Matching a greasy patch ringed by charge: a minibinder for a DUF3558 domain protein

Some binding sites ask for two kinds of chemistry at once. The target here is a DUF3558 domain-containing protein from Streptomyces, and the site lies mostly on its strands. Nonpolar side chains such as Ile61, Met65, Tyr83, Phe94 and Ile137 offer a surface that rewards greasy contact. Around and between them sit arginines (Arg67, Arg81, Arg101) and acids (Asp64, Asp85, Glu143), which a binder must pair with partners or at least not repel. The binder is a minibinder of 64 residues that meets this surface with two helices and the loop after the second.

Every structure and every change in affinity described below was computed; none was measured in a laboratory.

Target sequence: MYRGPRTTALSAVVLVASLSACGGSEGYTVPQEVCGRKIDPGLLRPLLPEGEKFEAEVTPIGDDMTRCLLSVDGRTELGIREYRDGGEIDAMKFAAENPSRFVNPKKASFGADTVVSDGMALSVNPCTYQGKEGHYILDVSVERFDVSEPDGWREELERFAEAYLPVGMEETGCEE

Starting binder sequence: MSSLEEHLALQDRVIEAVLSGVPDVTPEDYGAAKRFVDSKAPDFSEESYRAAAERFAEELRRRR

The two are predicted to dock like this:
């Protein structure tokens, strides 16, 4: 026998019913922290594709930039770059001067000076670090973004970057 | 000029120089090259940007 109760054949029927729920799973767990920053998995998940394996890699670049690359199945999907910069930069002007990076840029209402485009968000914020005035610059970019796509990730980028910004500034050590 | 502006200007000059030797490069290819170099260069040096740009250029040539 057999397992009559299993029948499990009944379990197979249940599995068919489970197909109606499979539209939302990524196949991996989106963590609550990436590259030393706590994040909201619900805001990050829409920026990532379905797949089997999620990885995050943090790399310090020089003394003034930290690069966080998020990969799914070995392909880099999202870049989060944090800059400590002593110079001045106007986010919208910078975006207008870099149209190959910023498609359809628009000012956003969070942070001190923020632009969000179809594949990239840039937020420039005053930041006093160890007593020295300067700026914290947050760059969130969808690495798989194709400028020929009619739609982009504007809304997802805006929501994620807005939530990330205060966490990134605090962990960087900005003394507002 | 901010250091971010300086670094990206250098990237762009290097990418243009490298891709000028590749036939039929589209505006989309330049955008993809910038994202690739930004992700692969290990520092802000011209040498690192050039090495990454050459890797991308090699891939473009292989598609042709």
């Amino acid at each position: 026998m057999y397992r009559g109760p299993r029948t499990t054949a009944l379990s197979a029927v249940v599995l068919v019913a489970s197909l109606s729920a499979c539209g939302g799973s990524e196949g991996y767990t989106v963590p609550q922290e990436v590259c030393g920053r706590k994040i909201d998995p619900g805001l990050l998940r829409p920026l990532l594709p379905e797949g089997e394996k999620f990885e995050a890699e943090v790399t310090p670049i020089g003394d003034d930039m930290t690069r966080c690359l998020l990969s799914v199945d070995g392909r880099t999907e999202l870049g989060i770059r944090e800059y400590r910069d002593g110079g001045e930069i106007d986010a919208m002007k910078f975006a207008a001067e870099n149209p190959s990076r910023f498609v359809n840029p628009k000012k956003a209402s969070f942070g001190a000076d923020t632009v969000v485009s179809d594949g990239m968000a840039l937020s420039v914020n005053p930041c006093t670090y160890q007593g020295k005035e300067g700026h914290y610059i947050l760059d969130v970019s969808v690495e798989r973004f194709d400028v020929s796509e009619p739609d982009g990730w504007r809304e997802e980028l805006e929501r994620f970057a807005e939530a990330y910004l205060p966490v990134g500034m605090e962990e960087t050590g900005c003394e507002e | 000029m901010s250091s971010l502006e300086e670094h990206l200007a250098l990237q762009d000059r290097v990418i243009e120089a490298v891709l000028s030797g590749v036939p039929d490069v589209t505006p989309e290819d330049y955008g993809a090259a910038k994202r690739f170099v930004d992700s692969k260069a290990p520092d802000f040096s011209e040498e690192s940007y050039r090495a990454a740009a050459e890797r991308f250029a090699e891939e473009l040539r292989r598609r042709r």

The first variant put threonine in place of Ser3 and phenylalanine in place of Leu8, both on the binder's first helix. Ser3 hydrogen-bonded to the target's Asp64 and Asp85, and its backbone also bonded to Asp85. Leu8 packed against Phe94 and Arg101. Predicted affinity increased, so both mutations entered the parent sequence. Thr3 kept only the backbone bond, while Phe8 held its old contacts and added Met120. The larger aromatic ring probably covered more nonpolar surface, though the two changes were not separated.

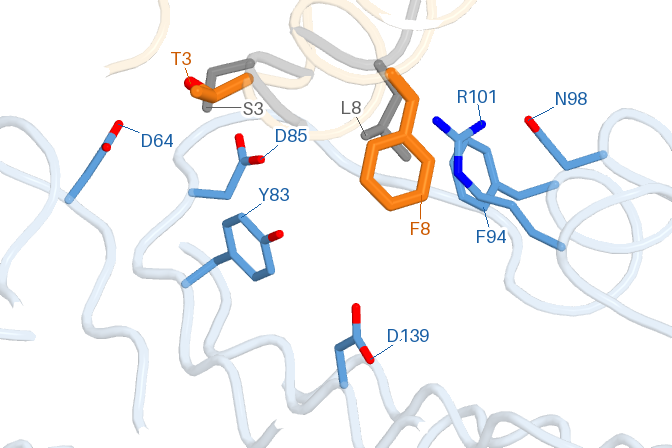
Close-up of phenylalanine in place of Leu8 and threonine in place of Ser3, with the old side chains gray, the new ones orange and target residues including Asp85, Phe94 and Arg101 blue. Throughout, dashed lines are the polar contacts of just the one model drawn; a bond that most other predictions lack is treated as absent in the text.

Next came histidine in place of Met1 and methionine in place of Glu28. Met1, in the leading loop, had no steady contact; Glu28, on the second helix, packed against Val147. Predicted affinity decreased, and the parent sequence stayed as it was. His1 formed a backbone-to-backbone hydrogen bond with Gly87, but Met28 lost Val147 and the binder's Ser2 lost its packing on Gly87. Those lost contacts may outweigh the one gained.

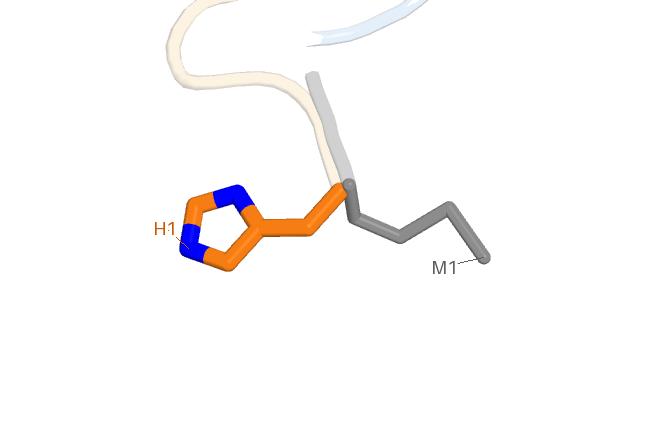
Close-up of histidine in place of Met1, where no target residue is near enough to be drawn.

Another variant carried four mutations: tryptophan in place of Leu4, isoleucine in place of Phe8, leucine in place of Arg35 and leucine in place of Phe44. Leu4 packed among Tyr83, Ile89, Phe94, Leu122 and Ile137, with a backbone bond to Asp85. Arg35 lay against Glu143, and Phe44, in the loop after the second helix, covered Ile61 and Met65. Predicted affinity decreased sharply. Trp4 kept every contact of Leu4, but Ile8 lost Met120 and Leu44 lost Met65. Smaller side chains at 8 and 44 probably left nonpolar surface less well covered.

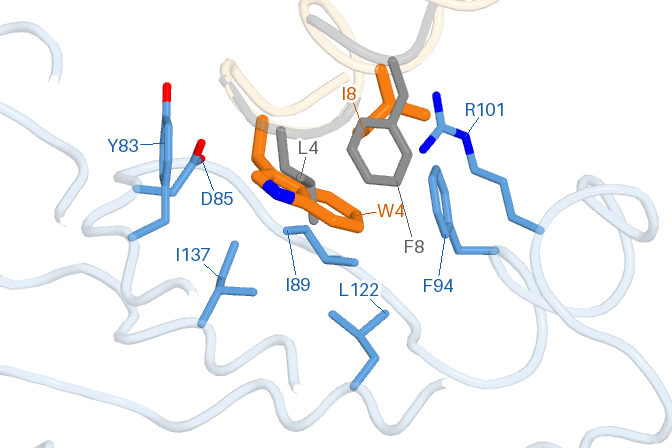
Close-up of tryptophan in place of Leu4 and isoleucine in place of Phe8, near Tyr83, Phe94, Leu122 and Ile137.

Asparagine then replaced Leu4, together with serine in place of Ala32. Leu4 sat in the nonpolar cluster just described, while Ala32, on the second helix, had no steady contact. Predicted affinity fell by a large margin, and the model gave no reliable placement from which to read new contacts. A polar amide is a poor match for that greasy cluster, which is a likely reason.

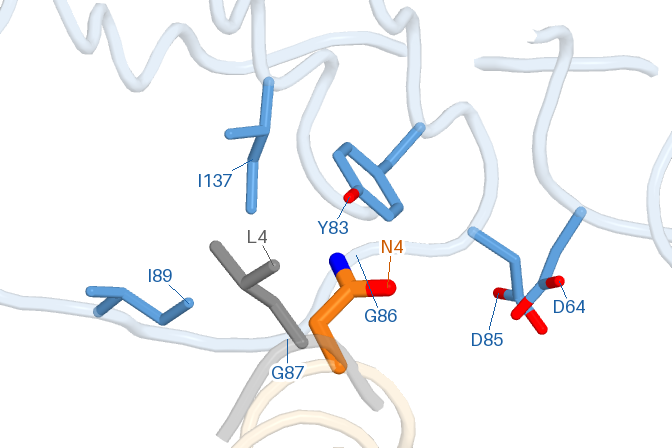
Close-up of asparagine in place of Leu4, near Tyr83, Asp85, Ile89 and Ile137.

The same asparagine in place of Leu4 returned with a different partner, aspartate in place of Glu5. In the parent sequence, Glu5 packed against Ile89 and Phe94, beside Leu4's cluster. Again predicted affinity decreased sharply, and again no trustworthy arrangement emerged. The mismatch between asparagine and nonpolar neighbors could explain this as well, though the shorter acid at position 5 may have contributed.

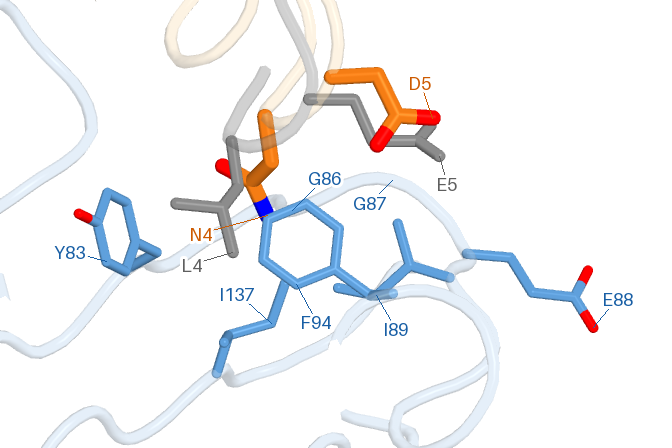
Close-up of asparagine in place of Leu4 and aspartate in place of Glu5, near Tyr83, Ile89 and Phe94.

Four positions changed in the following variant: arginine in place of Ser2, glutamine in place of Phe8, methionine in place of Arg35 and isoleucine in place of Phe44. Ser2 touched Gly87 and Ile89, Phe8 covered Phe94, Arg101 and Met120, Arg35 lay on Glu143, and Phe44 rested on Ile61 and Met65. The result was a large decrease in predicted affinity, with no dependable pose to inspect. Exchanging an aromatic ring for polar glutamine at position 8 is a plausible cost, but four changes came together.

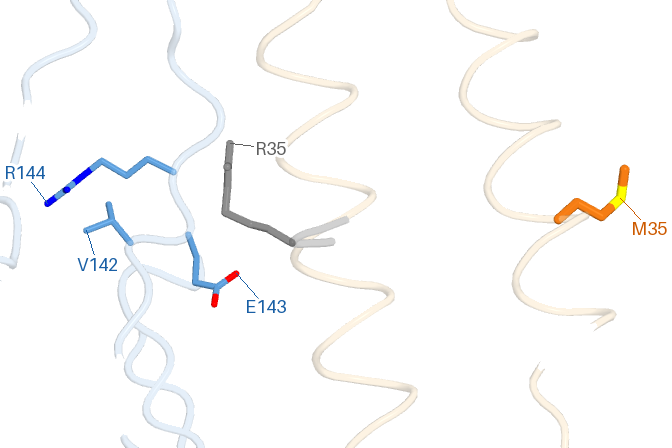
Close-up of methionine in place of Arg35, laid onto the earlier design's pose, near Val142, Glu143 and Arg144.

Another set of four placed isoleucine at Leu4, leucine at Lys34, glutamine at Ser39 and isoleucine at Ala41. Lys34 bonded to Ser100 and packed there, but its positive charge sat close to Arg101. Ser39 hydrogen-bonded to Arg81 and Glu143, packed on Leu69, and made a backbone bond to Arg67, as did Ala41. Predicted affinity increased, and all four mutations were carried forward. Ile4 kept Tyr83, Phe94, Ile137 and the backbone bond to Asp85. Leu34 still packed on Ser100 and Arg101, and Gln39 gave up Arg81 but added packing on Thr76 and Glu143. Removing the lysine probably eased repulsion with Arg101, though its share of the gain is unknown.

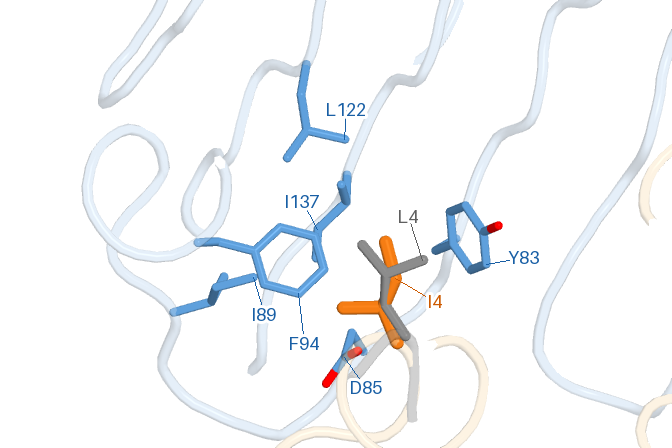
Close-up of isoleucine in place of Leu4, near Tyr83, Asp85, Phe94 and Ile137.

Tyrosine in place of Phe8 was next, alongside isoleucine in place of Asp43. Phe8 now packed on Phe94 and Arg101 and made a backbone bond to Arg101; Asp43, in the loop, only grazed Ile61. Predicted affinity decreased sharply. Tyr8 actually touched more of the target, adding Asn98, Phe102 and a hydrogen bond to Asp139, but the backbone bond to Arg101 disappeared. Farther away, Gln39 lost Arg67 and Leu69. Those losses may matter, yet the contacts do not fully account for so large a drop.

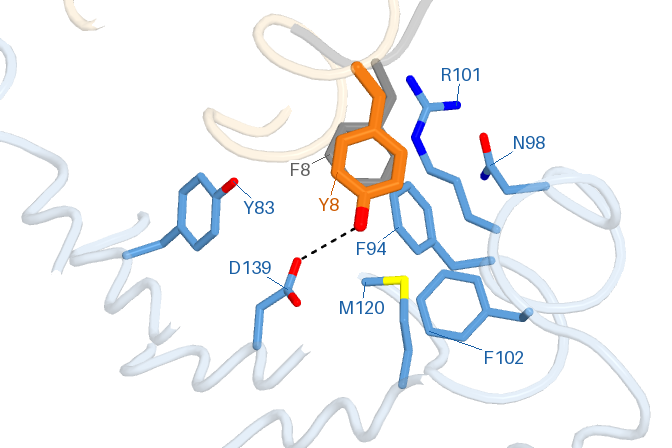
Close-up of tyrosine in place of Phe8, near Phe94, Asn98, Arg101 and Asp139.

Two positions on the first helix changed in the next variant: lysine in place of Ile4 and histidine in place of Phe8. Ile4 packed on Tyr83, Phe94 and Ile137, and Phe8 on Phe94 and Arg101. Predicted affinity dropped steeply, and the model could not place the complex with confidence. A charged lysine among nonpolar side chains is a likely problem, although the histidine was not tested apart from it.

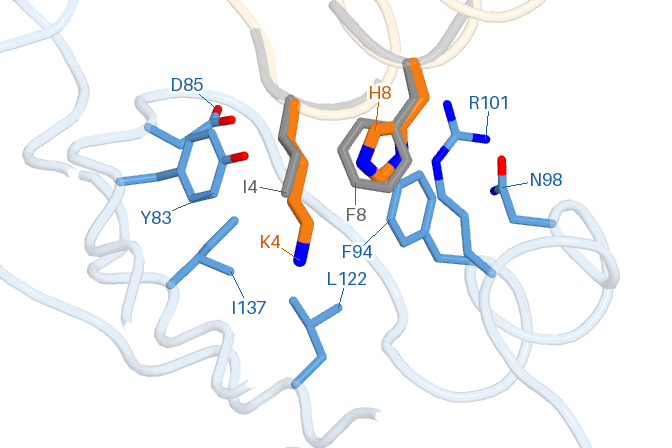
Close-up of lysine in place of Ile4 and histidine in place of Phe8, laid onto the earlier design's pose, near Tyr83, Phe94, Arg101 and Ile137.

A further variant combined leucine in place of Glu28, lysine in place of Leu34, glutamate in place of Gln39 and leucine in place of Phe44. Glu28 sat near the like-charged Asp146, Leu34 packed on Ser100 and Arg101, Gln39 bonded to Glu143, and Phe44 covered Ile61 and Met65. Predicted affinity decreased sharply as the binder shifted on the surface. Lys34 paired with Glu143 and Glu39 with Arg75, but Leu44 touched nothing steadily and Asp38 lost its backbone bonds to Arg67 and Arg81. Repulsion between a glutamate at 39 and Glu143 may have helped drive the shift.

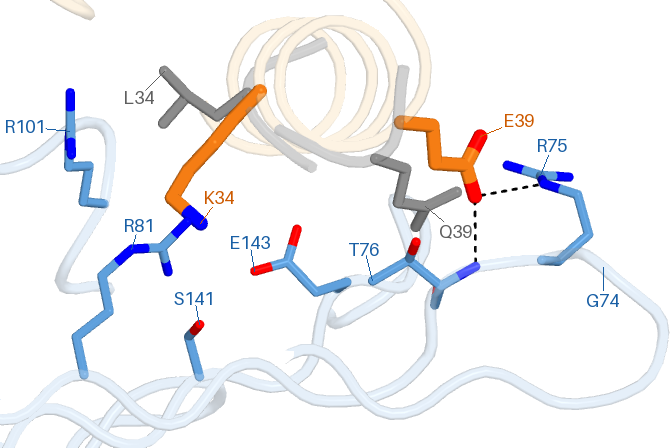
Close-up of glutamate in place of Gln39 and lysine in place of Leu34, with the old binder laid onto the new pose, near Arg75, Thr76, Arg81 and Glu143.

In the next variant, tyrosine replaced Glu5 and isoleucine replaced Phe8. Glu5 packed on Ile89 and Phe94 but lay near the like-charged Glu97; Phe8 kept the contacts described above. Predicted affinity decreased. Tyr5 held both nonpolar contacts without the nearby charge clash, whereas Ile8 retained Phe94 and Arg101 but lost its backbone bond. The smaller, non-aromatic side chain at position 8 is one possible cause.

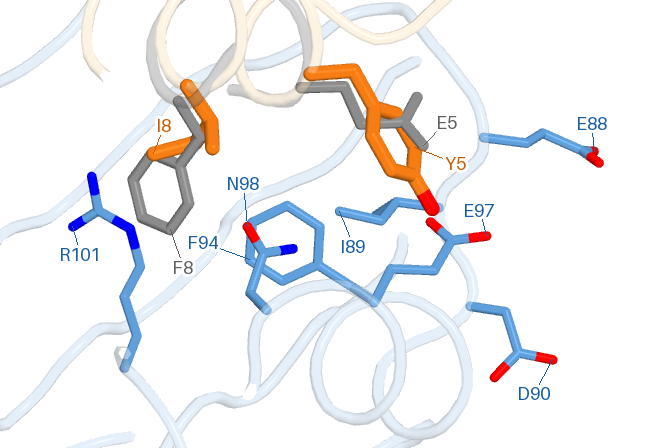
Close-up of isoleucine in place of Phe8 and tyrosine in place of Glu5, near Ile89, Phe94, Glu97 and Arg101.

Glutamate in place of Asp38 was then paired with tryptophan in place of Ile41. Asp38, late in the second helix, made backbone bonds to Arg67 and Arg81; Ile41, in the loop, made one to Arg67. Predicted affinity decreased sharply. Glu38 formed a salt bridge with Arg81 but kept only the Arg67 backbone bond, and Trp41 merely brushed Arg67. Backbone bonds from Ile4 and Gln39 vanished too. Tryptophan's bulk may have disturbed this stretch.

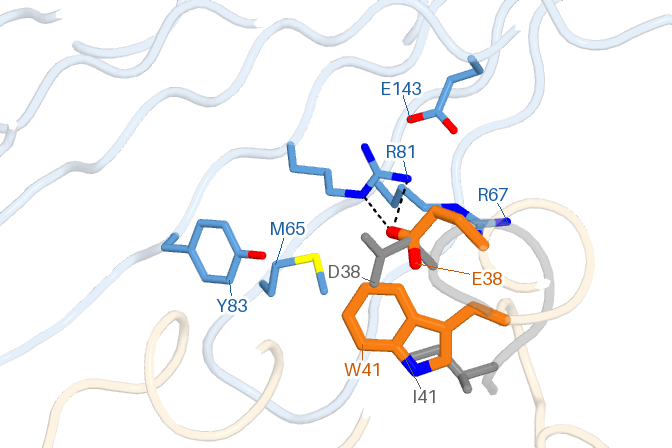
Close-up of glutamate in place of Asp38 and tryptophan in place of Ile41, near Met65, Arg67, Arg81 and Glu143.

Serine in place of Asp12 and phenylalanine in place of Tyr30 made up the next pair. Asp12 formed a salt bridge with Arg101, and Tyr30 packed on Ser100. Predicted affinity was essentially unchanged, and neither mutation was adopted. Ser12 had no steady contact, while Phe30 still packed on Ser100. Asp38 now paired with Arg101, which may have made up for the lost charge.

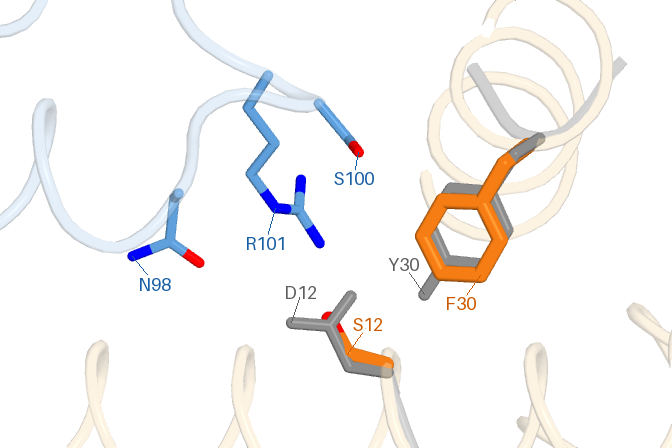
Close-up of phenylalanine in place of Tyr30 and serine in place of Asp12, near Asn98, Ser100 and Arg101.

Asparagine in place of Asp38 then joined glutamate in place of Gln39. Asp38 held Arg67 and Arg81 through its backbone; Gln39 held Arg67 the same way, packed on Leu69 and Thr76, and bonded to Glu143. Predicted affinity fell by a wide margin. Asn38 lost Arg81, and Glu39 lost both Leu69 and Glu143. Like charges at 39 and Glu143 probably repelled each other, though Asn38 may share the blame.

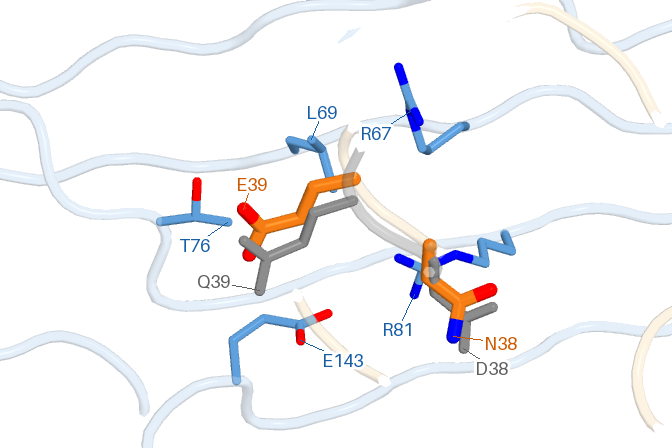
Close-up of glutamate in place of Gln39 and asparagine in place of Asp38, near Arg67, Leu69, Arg81 and Glu143.

Glutamate in place of His7 came with leucine in place of Pro42. His7 hydrogen-bonded to Asp64, and Pro42 lightly touched Pro60 and Ile61. Predicted affinity decreased. Glu7 turned to Tyr83, Leu42 touched the same residues as before, and Ile4 lost Ile137 and its backbone bond to Asp85. An acid at position 7 would be expected to repel Asp64.

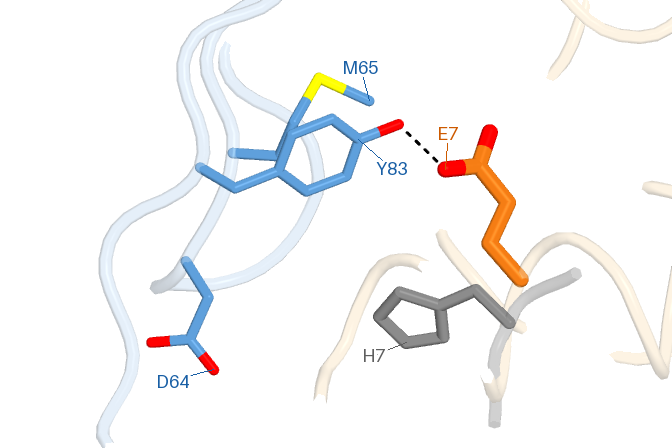
Close-up of glutamate in place of His7, near Asp64, Met65 and Tyr83.

Glycine in place of Gln39 was combined with phenylalanine in place of Ile41. Gln39 still had its contacts with Arg67, Leu69, Thr76 and Glu143, and Ile41 its backbone bond to Arg67. Predicted affinity decreased sharply. Phe41 kept that bond, but Gly39 only skimmed Leu69. With no side chain, glycine could not replace what glutamine had supplied, a likely source of the loss.

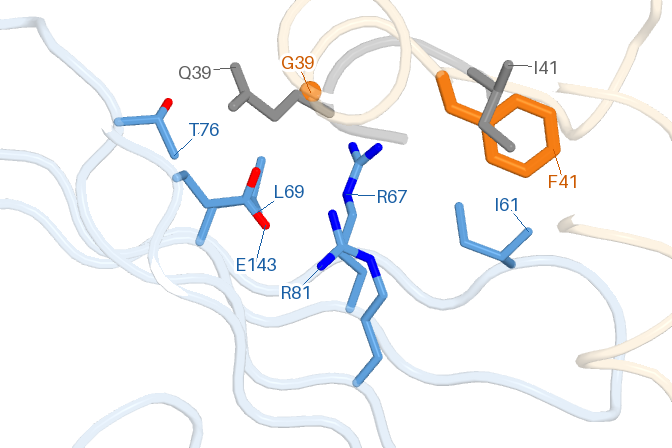
Close-up of glycine in place of Gln39 and phenylalanine in place of Ile41, near Arg67, Leu69, Thr76 and Glu143.

Next, asparagine replaced Asp12 and histidine replaced Gln39. Asp12 paired with Arg101, and Gln39 made the contacts just listed. The predicted decrease in affinity was large. Asn12 barely met Asn98 and Arg101, while His39 kept most of glutamine's contacts, including the bond to Glu143. Tyr30 and Leu34 both lost Ser100. These modest changes do not clearly explain the size of the drop.

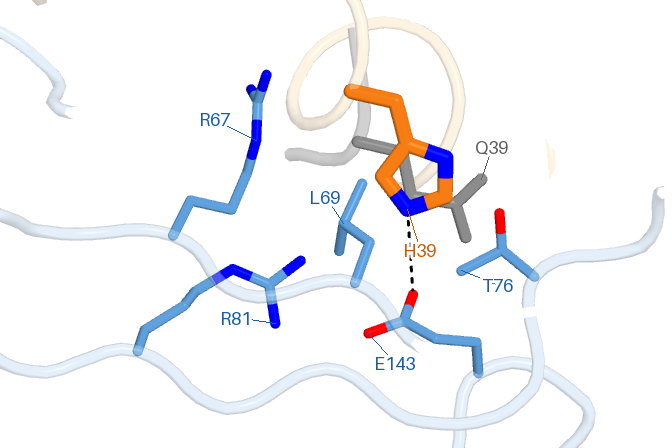
Close-up of histidine in place of Gln39, near Arg67, Leu69, Thr76 and Glu143.

One more variant placed asparagine at Lys40 and glutamate at Pro42. Lys40 brushed Arg67, and Pro42 brushed Pro60 and Ile61. Predicted affinity increased, and both mutations joined the parent sequence. The new residues touched the target as lightly as the old ones, while Thr3 gained Tyr83, Phe8 gained Asn98 and Asp38 packed on Arg81. Taking a positive charge away from Arg67 may have helped, but the direct contacts do not settle it.

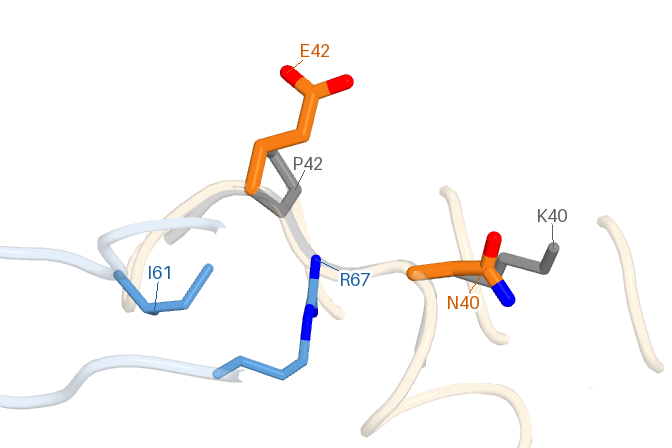
Close-up of glutamate in place of Pro42 and asparagine in place of Lys40, near Ile61 and Arg67.

That last variant was the best design overall, with a predicted affinity far above that of the starting binder.

Final binder sequence: MSTIEEHFALQDRVIEAVLSGVPDVTPEDYGAALRFVDQNIEDFSEESYRAAAERFAEELRRRR

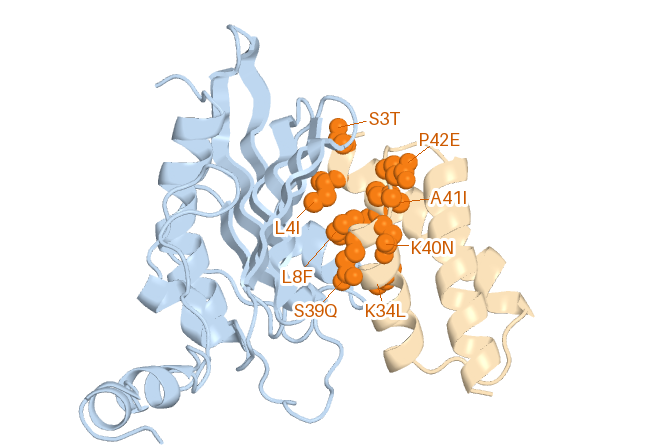
The whole final complex, with the target pale blue, the binder pale orange and the side chains that differ from the start shown as orange spheres.

What does this target want from a binder? Every variant carried at least two mutations, so these lessons are what the predictions favor rather than settled rules. Position 4 should be a mid-sized nonpolar residue, leucine or isoleucine, facing Tyr83, Phe94 and Ile137; variants with asparagine or lysine there lost heavily. Position 8 favors phenylalanine against Phe94 and Arg101, since every variant that replaced it with isoleucine, glutamine, tyrosine or histidine declined. Phe44 is worth keeping over Ile61 and Met65, although it changed only in crowded combinations.

At the polar edge, glutamine suits position 39, where it reaches Leu69, Thr76 and Glu143. Glutamate, glycine and histidine all appeared there in variants that dropped sharply, and an acid so close to Glu143 looks especially risky. Asp38 and Ile41 are best left alone, because their backbones help hold Arg67 and, for Asp38, Arg81. Leucine at 34 avoids placing a positive charge beside Arg101. Position 12 seems more forgiving, as serine there, alongside Phe30, cost nothing in the predictions. Overall, the predictions favor a compact nonpolar core on the first helix, a well-fitted polar residue facing Glu143, and no like charges set against the target's arginines and acids.